Side-chain swaps in a minibinder against a TetR family transcriptional regulator

This site on a TetR family transcriptional regulator mixes aromatic and aliphatic side chains with charged ones across a mostly helical surface. A binder has to cover the oily parts without stripping water from polar groups and leaving them unpaired.

Target sequence: MTSPRPLRADAARNRARIMTAAHEQITEHGPEVSMEQIAAAAGVAVGTLYKHFPNKSDLVTAVVATSFETLADDAEECLQRESQGSPAMAELTGFLSRVMDTVAHNRAVKAAAYALGADHAAHPAKQEVETRVTQALGRLIRTAQAQGGLRADFTPDDLYLMLSTLPADQPPTARARWLALLLTGLTAR

Starting binder, 65 residues: SLFDLSEEEMREIMRKNGFSEKAVDDEIAKAREYVEENGGSPEALAEFWRNLLFFERIFFPDFKV

Folding the sequences together gives this model.
Amino acid sequence: MTSPRPLRADAARNRARIMTAAHEQITEHGPEVSMEQIAAAAGVAVGTLYKHFPNKSDLVTAVVATSFETLADDAEECLQRESQGSPAMAELTGFLSRVMDTVAHNRAVKAAAYALGADHAAHPAKQEVETRVTQALGRLIRTAQAQGGLRADFTPDDLYLMLSTLPADQPPTARARWLALLLTGLTAR
Amino acid sequence: SLFDLSEEEMREIMRKNGFSEKAVDDEIAKAREYVEENGGSPEALAEFWRNLLFFERIFFPDFKV
């Protein structure tokens, strides 16, 4: 029985498994976990890991970058669901909840990236991802205001101010409570 | 606007938050390119700064302005 030869899809699956394992290992054991431990957790040979990620800094940077890409995909899915009839305010509040959970979920990996000297500006697709997220949010805000679910005087600057105080270091129930209280101030009156 | 910041003000913010001089220069270059591609307006520059600070705050909880 012949297996499929390695393909771009096989390489992509290995890359994803390595990044998932890295996230889990760094979250559980801290930034000092070895590349060998990460490879074992991913179920790949160490040589395969180094083929994808020449060093730990590259791996951790890519793990963080995947969170950016996931946020962009999520924001665009919110727009798609809104176009299919979902209220824009419901999509916006759901997205904000998931942003908060993503930030909290990635705290350990982000701290590891910083400790390893990962460049703030280094990810090649960062600006594209940022544009996708901000465009989707802008459309959701305008649509939620037009539908009457979001206060008319809410601005993107207000969103930045709000998100700058995320309680990412708090338990999930405390984060949910914080968001629920904050959202009372966002609804139209 | 909260983001009506000059290039020099943004350089200071980035330096305060540990950006290397190369990283600072790279972000300024990206900002200038963005502005040129988007009508050359002060609004485009403010938009670039808002996006930058939004993503830095999401991914660096202790980011300071």

All structures and binding outcomes here are computed, not measured. Each candidate is made from the baseline, the best design so far, and its swaps carry forward only if it ranks higher. Swap positions always refer to the binder.

L to K at position 2 with F to L at position 59 has no predicted effect. K2 gives up target D157 for Y160. In the binder's third helix, L59 keeps target F68 and finds V64, but loses S67, L71 and K110. The new contacts may offset the losses.

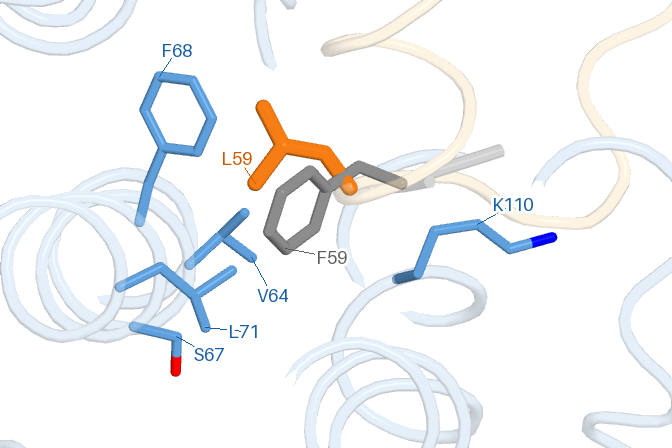
F to L at position 59 near target F68, L71 and K110, with the old side chain gray, the new one orange and target residues blue. Here and below, any dashes link polar atoms that lie close in one sampled model; a bond that most other predictions lack is treated as absent in the text.

The candidate with L to Q at position 2 and K to R at position 30 shows unchanged predicted binding. Q2 only grazes target D157, while R30, in the second helix, trades a hydrogen bond to the target's A121 backbone for packing against Q127. Neither original contact appears essential.

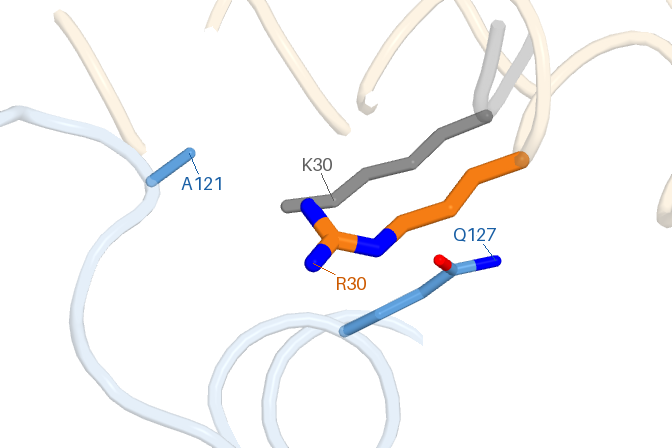
K to R at position 30, with target A121 and Q127.

With L to Q at position 2 and I to L at position 58, the binder is expected to bind as before. Q2 again makes little contact. L58 shifts from target V99 and V103 to F68 and keeps its backbone hydrogen bond to K110, plausibly an even hydrophobic exchange.

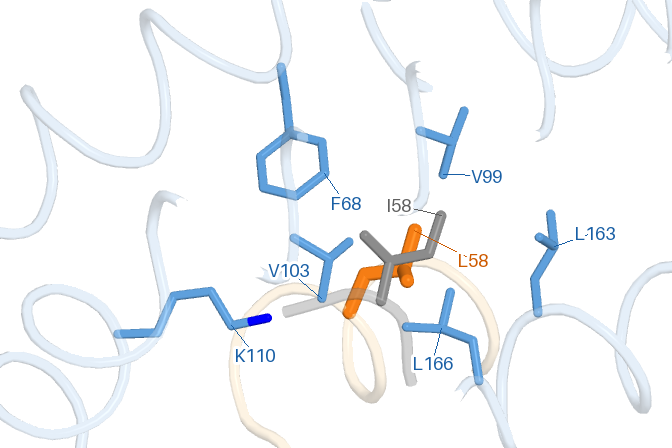
I to L at position 58, with target F68, V99, V103 and K110.

L to M at position 2 plus R to A at position 57 is predicted to bind more tightly and becomes the baseline. Flexible M2 holds target D157 and also reaches Y160. A57 loses arginine's hydrogen bond to the target's S164 backbone but adds L163 to its packing. Both may suit this largely nonpolar patch, though neither is tested alone.

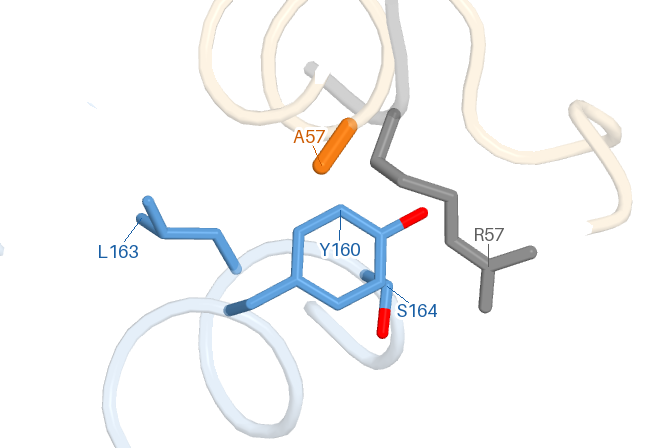
R to A at position 57, with target Y160, L163 and S164.

If N to M at position 17 and K to Q at position 30 go in, modelled binding weakens. Position 17 only brushes target Y114 either way. Q30 loses the bond to target A121, but R30 did so harmlessly. Lost packing elsewhere, binder F3 on target P156 and binder V65 on target Y160, may matter more.

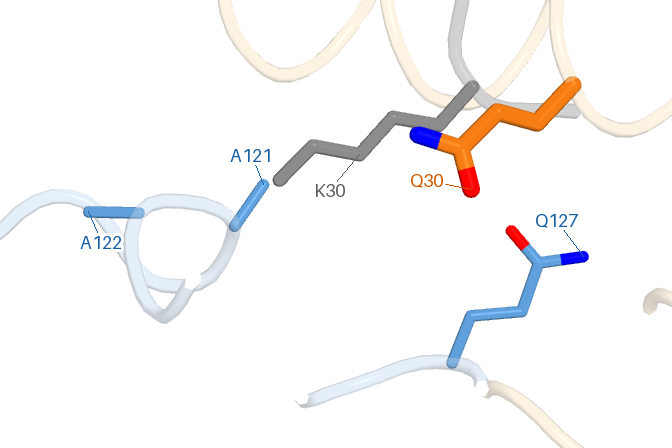
K to Q at position 30, with target A121, A122 and Q127.

F to L at both positions 59 and 60 is computed to be unfavorable. L59 loses target L71, and L60 nearly leaves the surface where phenylalanine covered target K110, Y114 and H120. Since L59 was tolerated earlier, the likely cost is leucine at 60 or removing both rings together.

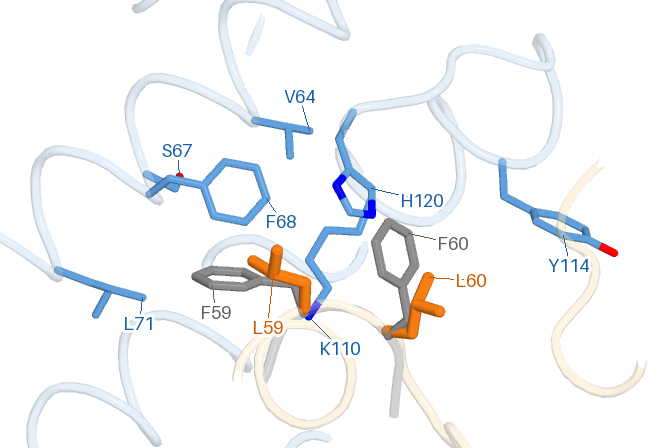
F to L at positions 59 and 60, with target F68, L71, K110, Y114 and H120.

The candidate with E to M at position 56 and A to R at position 57 shows greatly reduced predicted binding. The baseline's E56 hydrogen bonds to target H120, but this candidate has no reliable bound structure to compare. Because R57 was present at the start, suspicion falls on replacing the carboxylate with methionine.

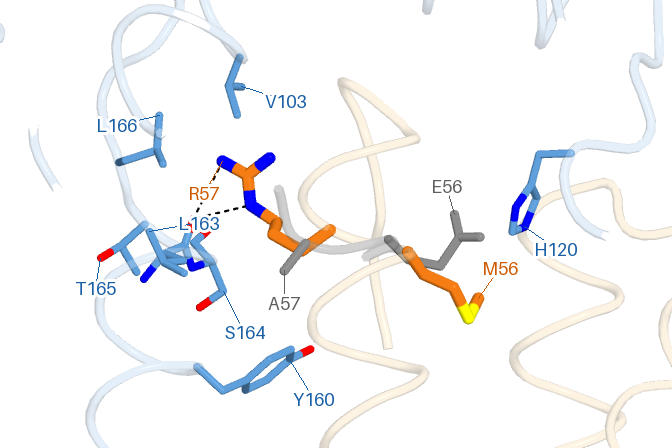
E to M at position 56 and A to R at position 57, with target H120, Y160, L163 and S164.

Once R to Q at position 50 and F to I at position 54 are made, the binder is predicted to bind more tightly, so both stay. Q50 settles against target P156, which arginine only skimmed. I54 keeps target T134 and L159 while releasing P156, Y160 and L163, and binder L52 gains a backbone hydrogen bond to target E130. Smaller side chains may let the helix seat better.

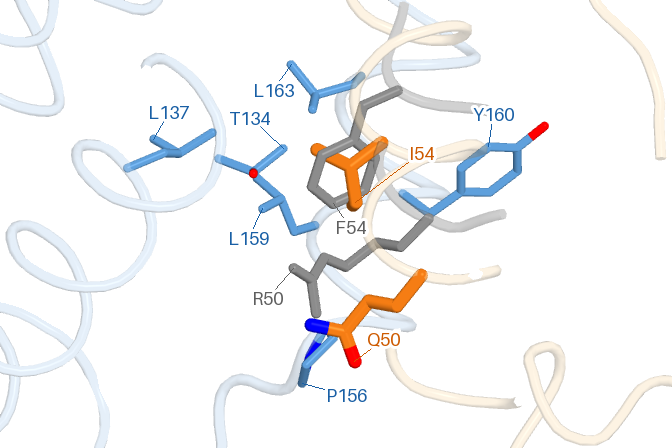
R to Q at position 50 and F to I at position 54, with target T134, P156 and L159.

K to F at position 30 plus I to Q at position 54 is modelled as looser than the baseline. F30 rests on target Q127, and Q54 hydrogen bonds to the target's P156 backbone. That bond may not repay placing an amide among target L159, Y160 and L163. Binder E27 also approaches the like-charged target E130.

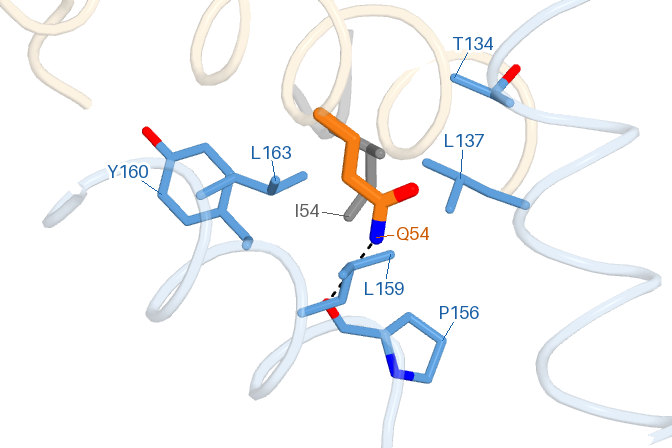
I to Q at position 54, with target P156, L159, Y160 and L163.

If E to R at position 27 and K to R at position 30 are introduced, binding is expected to stay about the same. Position 27 switches its salt bridge from target K126 to E130, leaving a positive charge near K126. R30 hydrogen bonds to target Q127, while binder L52 and E56 lose hydrogen bonds. Gains and losses seem to cancel.

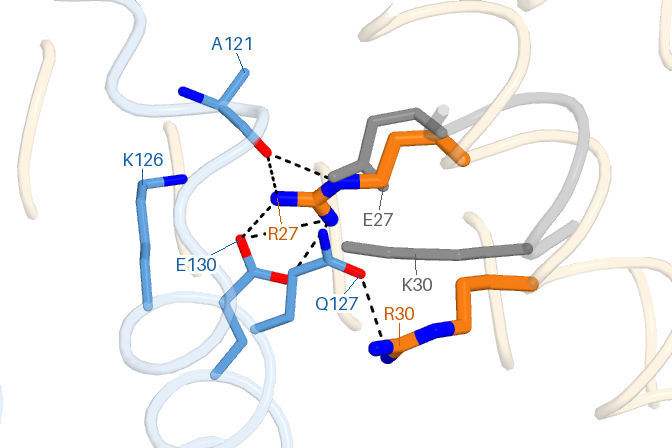
E to R at position 27 and K to R at position 30, with target K126, Q127 and E130.

S to R at position 1 with F to S at position 59 is unfavorable in the prediction. The binder's first two residues lose their hydrogen bonds to target D157, despite arginine's complementary charge. S59 retains target F68 and K110 but loses L71 and brings a hydroxyl into oily surroundings. Either swap could be responsible.

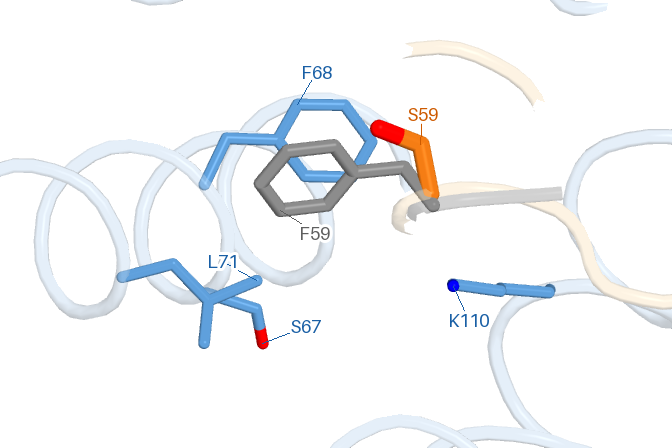
F to S at position 59, with target S67, F68, L71 and K110.

The candidate with A to E at position 57 and F to D at position 60 shows about the same computed binding. E57 loses target L163 but hydrogen bonds to Y160. D60 leaves target F68 and H120 to lie against K110, whose positive charge may help compensate for the missing ring.

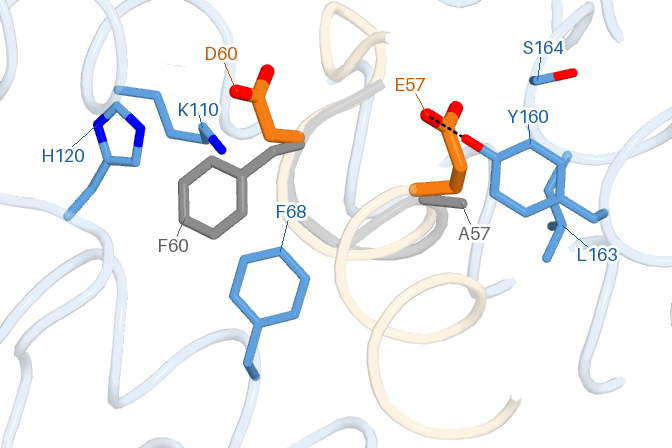
A to E at position 57 and F to D at position 60, with target K110, H120, Y160 and L163.

With A to S at position 23 and I to L at position 58, the binder is expected to hold more tightly, and this becomes the baseline. S23 turns a marginal contact with target loop residue D119 into a hydrogen bond, and binder K30 gains one to target Q127. L58 touches target V99 and L163 just as isoleucine did. Its earlier neutral showing points toward serine, without isolating it.

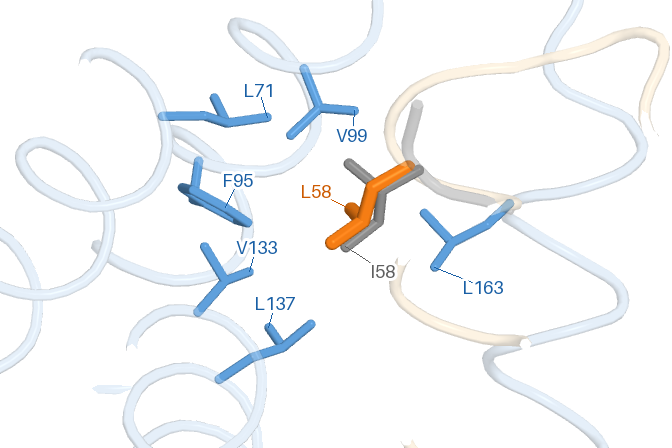
I to L at position 58, with target F95, V99 and L163.

I to L at position 54 plus E to Q at position 56 is predicted to bind more loosely. L54 keeps the packing on target L159 and Y160. Neutral Q56 loses both the salt bridge to target K126 and the hydrogen bond to H120, making the missing charge the likelier cause.

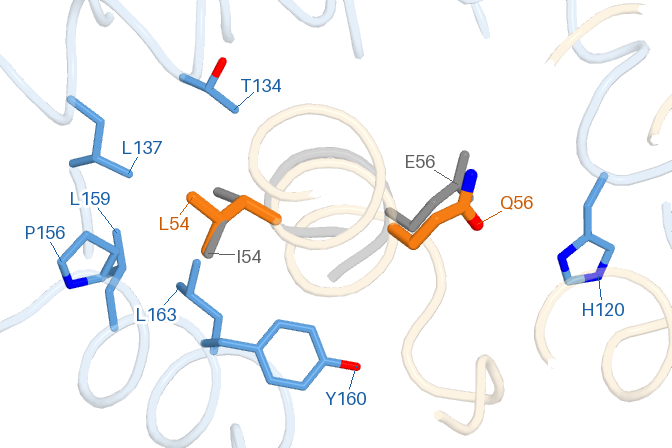
I to L at position 54 and E to Q at position 56, with target H120, L159 and Y160.

If F to Y at position 19 and F to W at position 59 go in, modelled binding holds about level. Y19 adds a hydrogen bond to target K126. W59 loses target L71 but spreads onto V64, S67 and H120, while binder F60 loses target V64, F68 and H120. The larger ring seems mostly to take over its neighbor's surface.

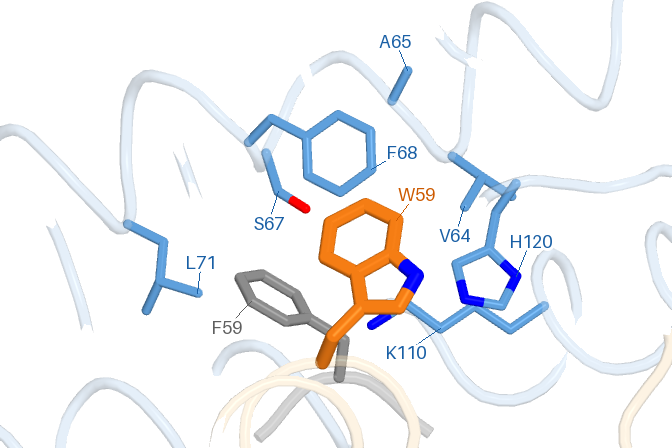
F to W at position 59, with target V64, F68, L71 and H120.

S to I at position 23 with F to H at position 55 is computed to be strongly unfavorable. I23 leans on target A121 and loses the bond to D119, as does the backbone of binder S20. H55 hydrogen bonds to target E130 but no longer covers K126 and V129. Losing polar anchoring and hydrophobic packing together may explain the large drop.

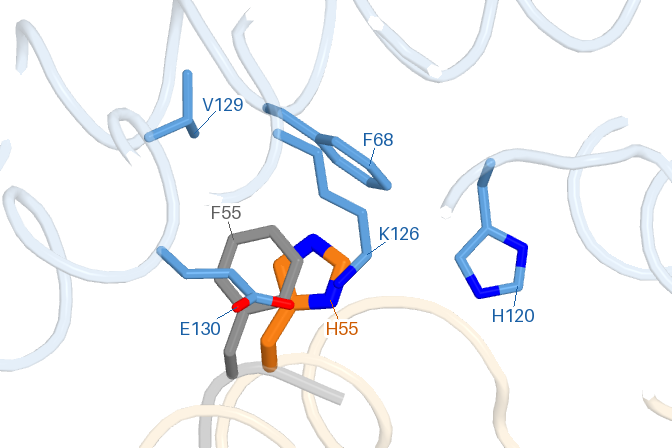
F to H at position 55, with target F68, K126, V129 and E130.

The candidate with L to S at position 53 and A to G at position 57 shows sharply reduced predicted binding. In the baseline both residues lie against target Y160, with A57 also reaching L163. The new complex cannot be placed with confidence, but the swaps remove nonpolar surface, and glycine may also destabilize the helix.

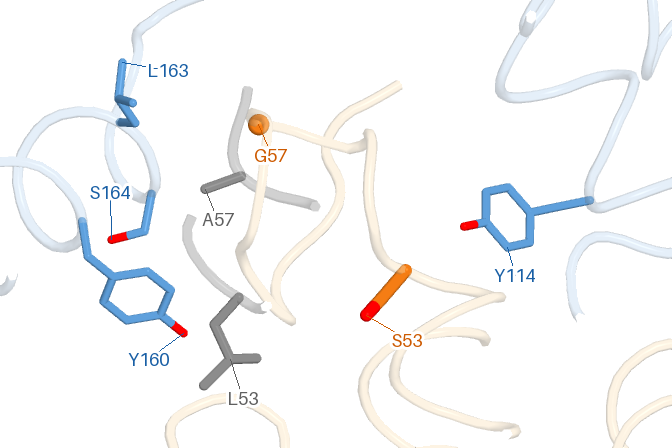
L to S at position 53 and A to G at position 57, with target Y160, L163 and S164.

The best design overall carries M2, S23, Q50, I54, A57 and L58. It ranks far above the start in predicted binding, with a confidently modelled interface.

Final sequence: SMFDLSEEEMREIMRKNGFSEKSVDDEIAKAREYVEENGGSPEALAEFWQNLLIFEALFFPDFKV

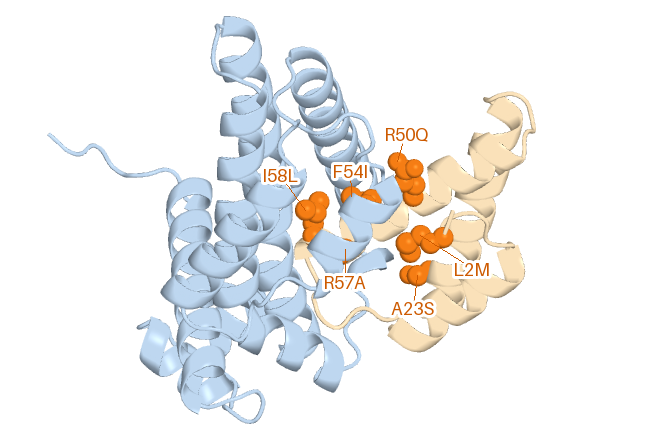
The final complex, with the target pale blue, the binder pale orange and side chains that differ from the start as orange spheres.

The predictions favor a binder whose third helix presents a hydrophobic face: L53, I54 and A57 on the target's L159, Y160 and L163 patch, L58 on target V99 and L163, and F55 and F59 around target F68. Moderate bulk appears to suit positions 50 and 54. Position 59 tolerates leucine or tryptophan, and glutamate at 57 is tolerated together with aspartate at 60.

Around that face, they favor matched polar groups: binder E56 by target H120 and K126, a small hydrogen bond donor at 23 for target D119, and binder S1 and M2 at target D157. Positions 27 and 30 accept arginine without gain. Since the swaps come in pairs, individual blame is an inference, but the predictions argue against neutralizing E56, putting polar residues at 53, 54, 55 or 59, using glycine at 57 or a bulky hydrophobe at 23, and replacing both rings at 59 and 60 with leucine.